# Designing a minibinder against a DUF2059 domain

The target is a DUF2059 domain-containing protein from Betaproteobacteria.

Target sequence: MPFIRSLLAALALCLTLGHSAWAQELDDAKRADIEQLLELTQTMSNARANMNTVLQQLVLQLRQKQPKLTEEHLRIVAEAHEAVFDENIGVFKALMVHLYHKHFSADDIRQLLVFYASDTGRKLTLVTPALNRESFEIGVQFGRLLGPKVEQRVKERLASKGVTL

Starting binder: SPPTPAEAEEREYIHLIATMLEILFDMLMFYYRLGVEPKAEAREDLDIMESQLLIIRKRAPDSEKGERLLARVREGQKEV

Folding the sequences together gives this model.
């Protein structure tokens, strides 16, 4: 599962952040502000959505590799993953709080709270998934439009060097 | 004497990383035993986990979770 490798890489990066990076202690007010920011930006709901995607991939792999499993067995696997996620999402939240604390001052966090609580900030949070998907689709279509032009330019330049594709 | 606020923050941060590694280890071994994680990739991930736990040992030598998890990772390396 490639998500495990990606998470290990992220944790390795977190381990490069030594105690010397903690110039300011995390007080209760800043912690509460960061936790509210995580809710306003849908960080916690996005983490659940990502886990659901991973779970869908697991179920697909189990159907292929363990054909003896019934749909009831696959439901039990899914429910177990959801229960473990629910029991441990607090660890993810705590790590995110520490990462925000490292990179942002208390004043920075308050300014972010003001922005994300505004009408524009809420709209940005709401539309960001669609913006990401539509931007990716634009990139795909742009690549399709450029492909023939790139192919022709490459053929012309290689032909000028005596190479015919 | 009690730890300074910076030392307490470091200990909590390292503890959270070790807890995340434990979750990943449990998931990795589960997927390997179910046949959805290839042997070679599982071994590479276990080797990475061991590396990170050796760093955790240096940064938090009193971490009981870190030491228990390191032992479990090394048992997993023998299984895989």

All structures and binding effects here are computed predictions, not measurements.

## 1. Tyr13Ser

What happens when a large aromatic residue on the binder's first helix shrinks to serine?

Prediction: The variant underperforms the starting design in silico. Tyr13 lies against target Cys14, Trp22, Leu95 and His98 and hydrogen-bonds to the Cys14 backbone. Serine keeps only Trp22, probably leaving this largely nonpolar patch underfilled.

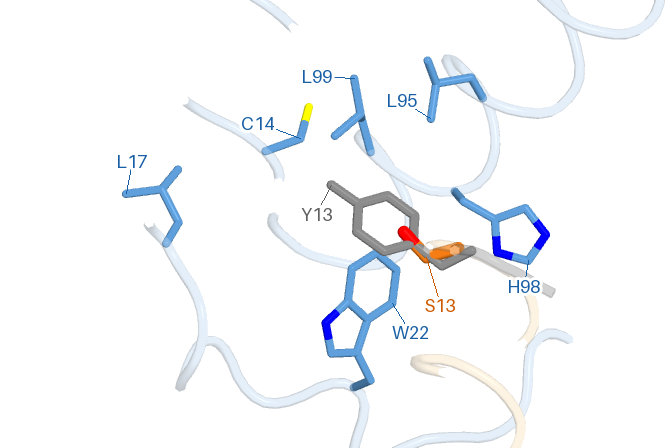
Tyr13Ser near target Cys14, Trp22, Leu95 and His98, with the old side chain gray, the new one orange and target residues blue. Throughout, dashed lines are the polar contacts of just the one model drawn; the text goes by what most predictions agree on, which may be fewer bonds.

## 2. Tyr13Leu

How does leucine fare in the same place?

Prediction: Computed binding goes up, and this variant becomes the current lead. Leucine gives up tyrosine's hydrogen bond and rests against target Leu17 and His98. Elsewhere, binder Glu12 gains a salt bridge to target Arg31, while binder Glu9 loses target Trp22 and His98. A nonpolar side chain that fits seems to matter more than the hydrogen bond.

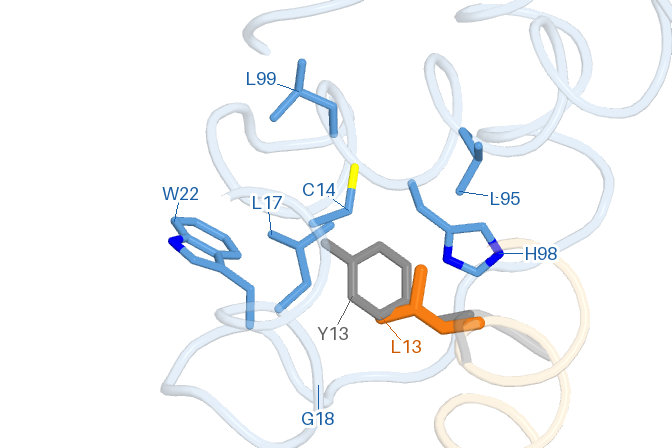
Tyr13Leu among target Cys14, Leu17, Trp22 and His98.

## 3. Glu37Ile

Does replacing a charge in the binder's loop with isoleucine matter?

Prediction: The score is essentially unchanged, so the current lead stays. Neither residue makes lasting contact with the target in this comparison, so the added hydrophobic surface apparently goes unused.

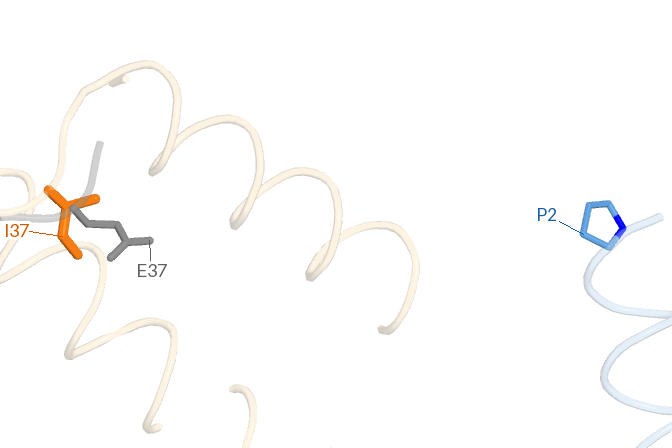
Glu37Ile beside target Pro2.

## 4. Ala6Phe and Met49Gln

What follows from adding a ring early in the first helix and a polar amide on the second?

Prediction: The pair ties with the current lead in silico and is not kept. Ala6 only grazes target Ala23, and phenylalanine finds no stable partner. Gln49 covers target Leu8 as methionine does, suggesting that this contact tolerates a polar tip.

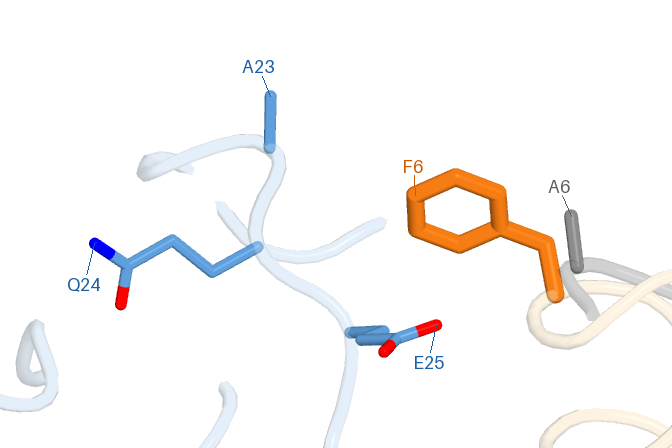
Ala6Phe near target Ala23, Gln24 and Glu25.

## 5. Gln52Trp

What does tryptophan do on the binder's second helix?

Prediction: This variant is inferior by the score. Tryptophan keeps glutamine's contacts with target Ala12 and Leu15 but loses its hydrogen bond to the target Leu8 backbone. Binder Ile48 and Ile55 also let go of target Arg5 and Leu15, respectively, hinting that the bulky ring disturbs its neighbours' packing.

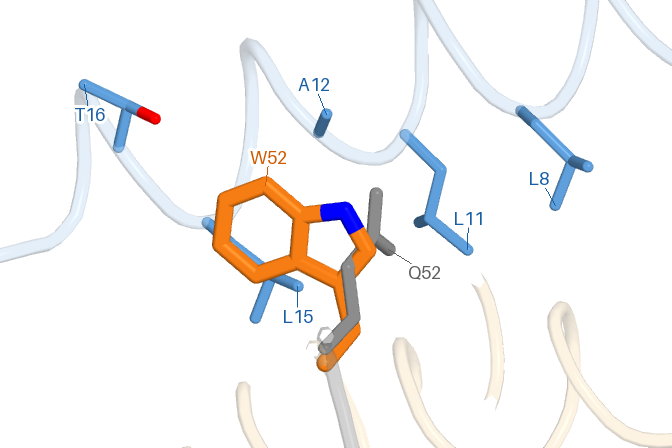
Gln52Trp beside target Leu8, Ala12 and Leu15.

## 6. Leu13Pro

How does proline compare with leucine at binder position 13?

Prediction: Computed binding goes down, and leucine stays. Proline keeps target His98 and trades Leu17 for Trp22, while binder Glu12 loses its salt bridge to target Arg31. Lacking a backbone amide hydrogen, proline may also distort the first helix.

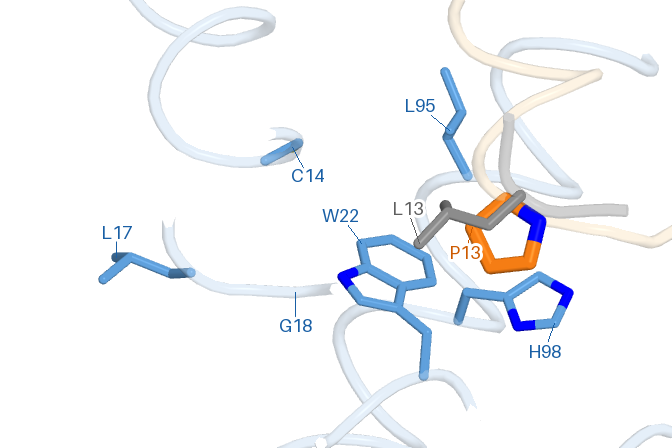
Leu13Pro among target Leu17, Trp22 and His98.

## 7. Glu10Asp and Leu34Met

What comes of a shorter acid and a longer nonpolar chain, toward opposite ends of the first helix?

Prediction: The variant outperforms the current lead in silico, and both substitutions carry forward. Met34 retains leucine's contact with target Leu62 and its backbone hydrogen bond to target Gln66, and now also nestles against Gln66. Binder Phe30 picks up target Val77. Asp10, like glutamate, only brushes the target near His19. Flexible methionine may fit more closely, but neither substitution is tested alone, so the credit cannot be divided.

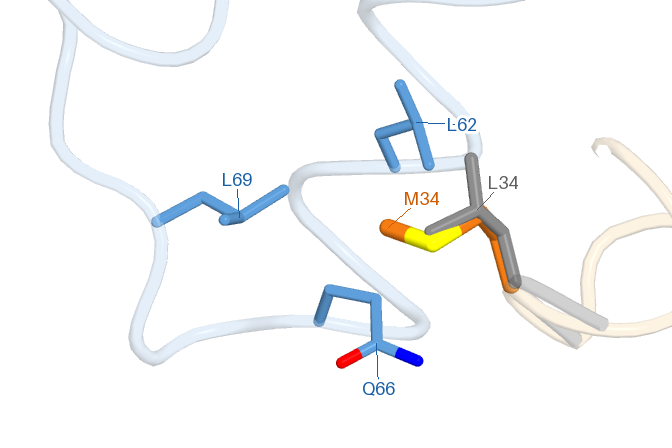
Leu34Met beside target Leu62, Gln66 and Leu69.

## 8. Glu9Val

What if a small, branched side chain replaces this first-helix glutamate?

Prediction: Computed binding holds steady, so the substitution is dropped. Glu9 touches target Leu26 and hydrogen-bonds to its backbone. Valine meets target His98 instead, as does binder Glu12, which forms a hydrogen bond there. The gains and losses appear to cancel.

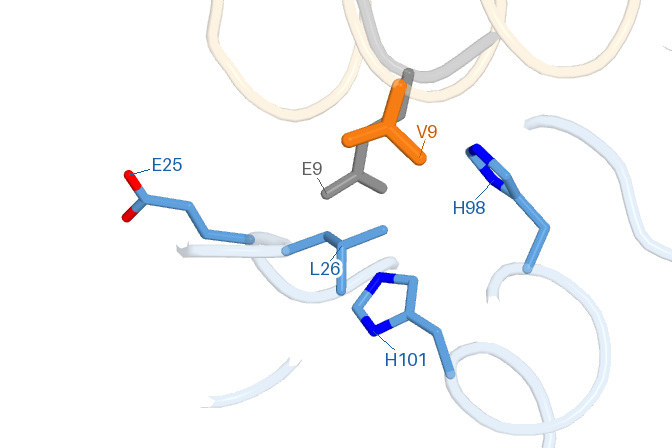
Glu9Val near target Leu26, His98 and His101.

## 9. Phe30Thr

How does threonine do in place of a ring late in the first helix?

Prediction: It underperforms in silico, leaving the current lead in place. Phe30 lies across target Val77 and His81, whereas threonine holds on to neither. Contacts shift elsewhere too, but losing the ring's broad surface is the likeliest cause.

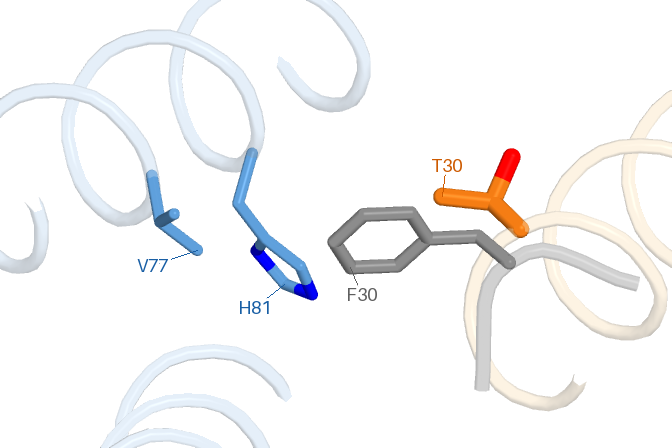
Phe30Thr opposite target Val77 and His81.

## 10. Tyr31Trp and Glu37Met

What is the effect of a larger first-helix ring together with methionine in the loop?

Prediction: The score barely moves, and neither is adopted. Like tyrosine, Trp31 touches target Met1 and Leu58 and hydrogen-bonds to His81, but it exchanges Phe3 and Ile4 for packing against Leu62, Val77 and His81. Met37 leans on target Met1, replacing the hydrogen bond that Glu37 makes to its backbone in this model. The interface seems rearranged without net benefit.

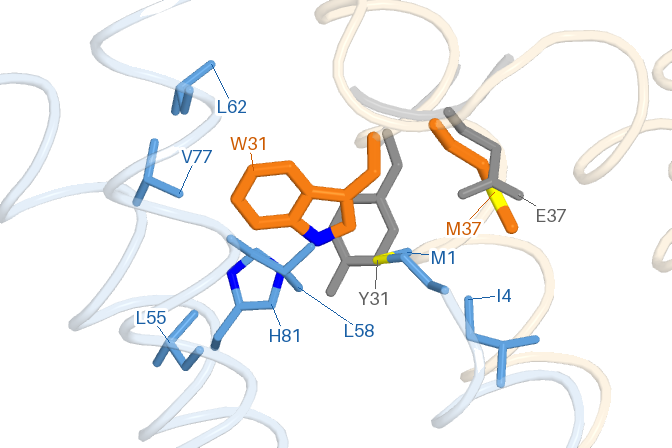
Tyr31Trp and Glu37Met with target Met1, Ile4, Leu58, Leu62, Val77 and His81.

## 11. Ile48Tyr

Does an aromatic residue at this second-helix position make a difference?

Prediction: The variant is level with the current lead by the score and is set aside. Isoleucine touches target Arg5 and Leu8, while tyrosine keeps Leu8 and swaps Arg5 for Ala9 and Ala12. There seems to be room for a ring, but little reward.

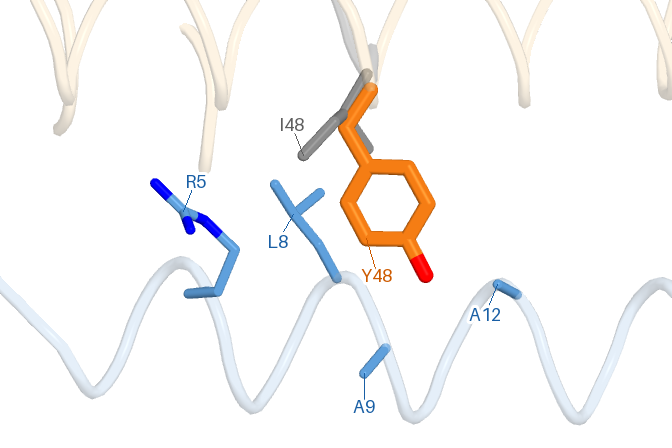
Ile48Tyr along target Arg5, Leu8, Ala9 and Ala12.

## 12. Gln52Leu

What does leucine do at binder position 52?

Prediction: Computed binding is about the same, and glutamine stays. Leucine preserves the contacts with target Ala12 and Leu15 without the hydrogen bond to the Leu8 backbone. Since tryptophan loses that bond too, its poorer showing more plausibly reflects bulk.

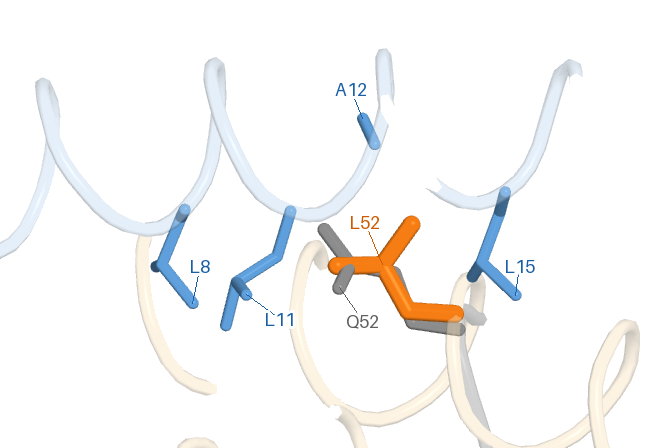
Gln52Leu beside target Leu8, Ala12 and Leu15.

## 13. Glu12Ala and Leu16Lys

What happens when the first helix loses a negative charge and gains a positive one?

Prediction: The result is a draw in silico, and the current lead stands. Ala12 forfeits the salt bridge to target Arg31, which therefore looks dispensable in this pairing. Lys16 covers target Val91, Ala94 and Leu95 as leucine does, probably using the hydrocarbon stretch of its side chain.

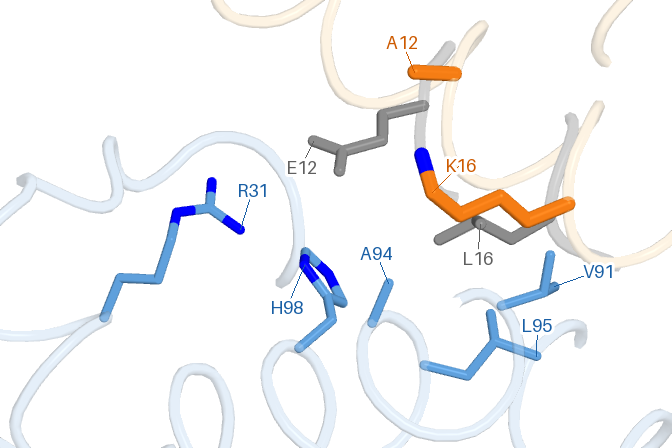
Leu16Lys and Glu12Ala with target Arg31, Val91, Ala94 and Leu95.

## 14. Glu9Leu

How does leucine compare with glutamate at binder position 9?

Prediction: This variant is superior by the score and becomes the current lead. Leucine loses the hydrogen bond to target Leu26 but still touches that residue, and adds target Trp22 and His98. Binder Glu12 also settles against His98. Valine reaches only His98, so leucine's extra length probably lets it span the patch.

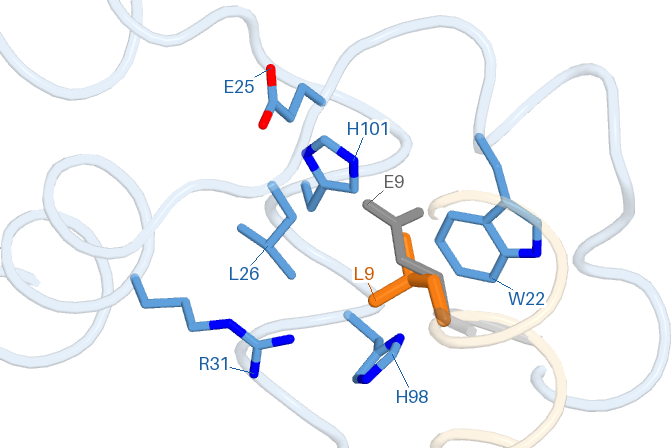
Glu9Leu among target Trp22, Leu26 and His98.

## 15. Leu16Asn and Gln52Leu

What results from asparagine on the first helix combined with leucine on the second?

Prediction: Computed binding shows no clear change, and the pair is not kept. Asn16 retains target Val91 and Leu95 but loses Ala94. Leu52 again keeps target Ala12 and Leu15 without glutamine's hydrogen bond. As Gln52Leu is neutral alone, position 16 appears to tolerate asparagine.

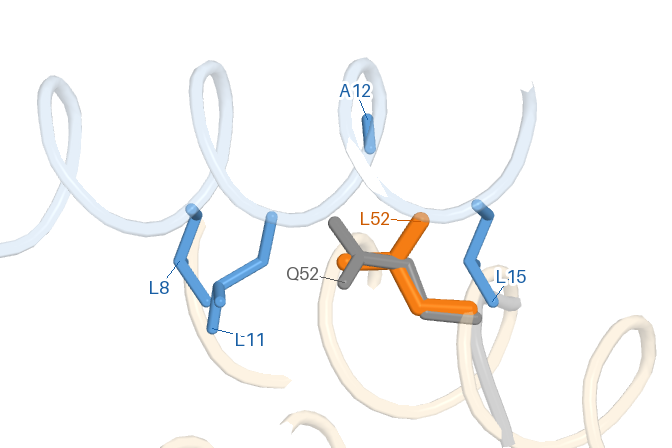
Gln52Leu near target Leu8, Leu11, Ala12 and Leu15.

## What this target wants from a binder

The best design is variant 14, carrying Glu9Leu, Glu10Asp, Tyr13Leu and Leu34Met. It far outperforms the starting design in silico, and its interface is modelled with confidence.

Final binder: SPPTPAEALDRELIHLIATMLEILFDMLMFYYRMGVEPKAEAREDLDIMESQLLIIRKRAPDSEKGERLLARVREGQKEV

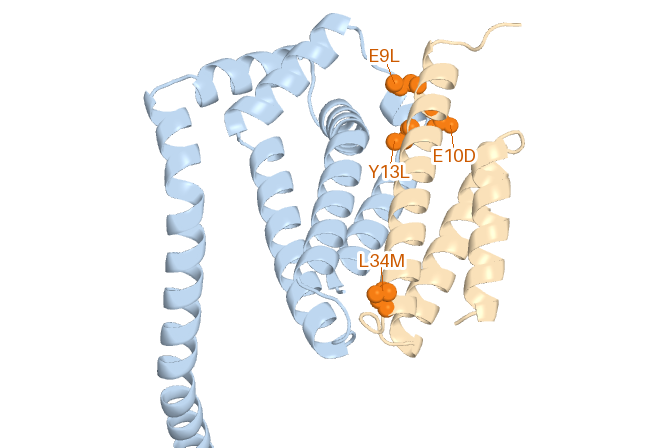
The final complex, with the target pale blue, the binder pale orange and side chains that differ from the start as orange spheres.

The predictions favor a largely nonpolar first helix face. Leucine suits binder positions 9 and 13, facing target Leu17, Trp22, Leu26 and His98. At the helix's far end, they favor Phe30 over target Val77 and His81, an aromatic hydrogen-bonding residue at 31, and Met34 in combination with Asp10.

Between these ends, binder Ile17, Met20, Leu21 and Leu24 cover target Leu7, Leu8, Leu11 and Leu15. On the second helix, binder Glu44 and Asp45 form salt bridges with target Arg5. These positions are never varied, so their importance is inferred from the models alone.

Binder positions 12, 16, 37, 48 and 49 appear tolerant of the substitutions tried, and 52 accepts glutamine or leucine. The predictions argue against serine or proline at 13, threonine at 30 and tryptophan at 52, and show no gain from hydrophobic residues that fail to reach the target.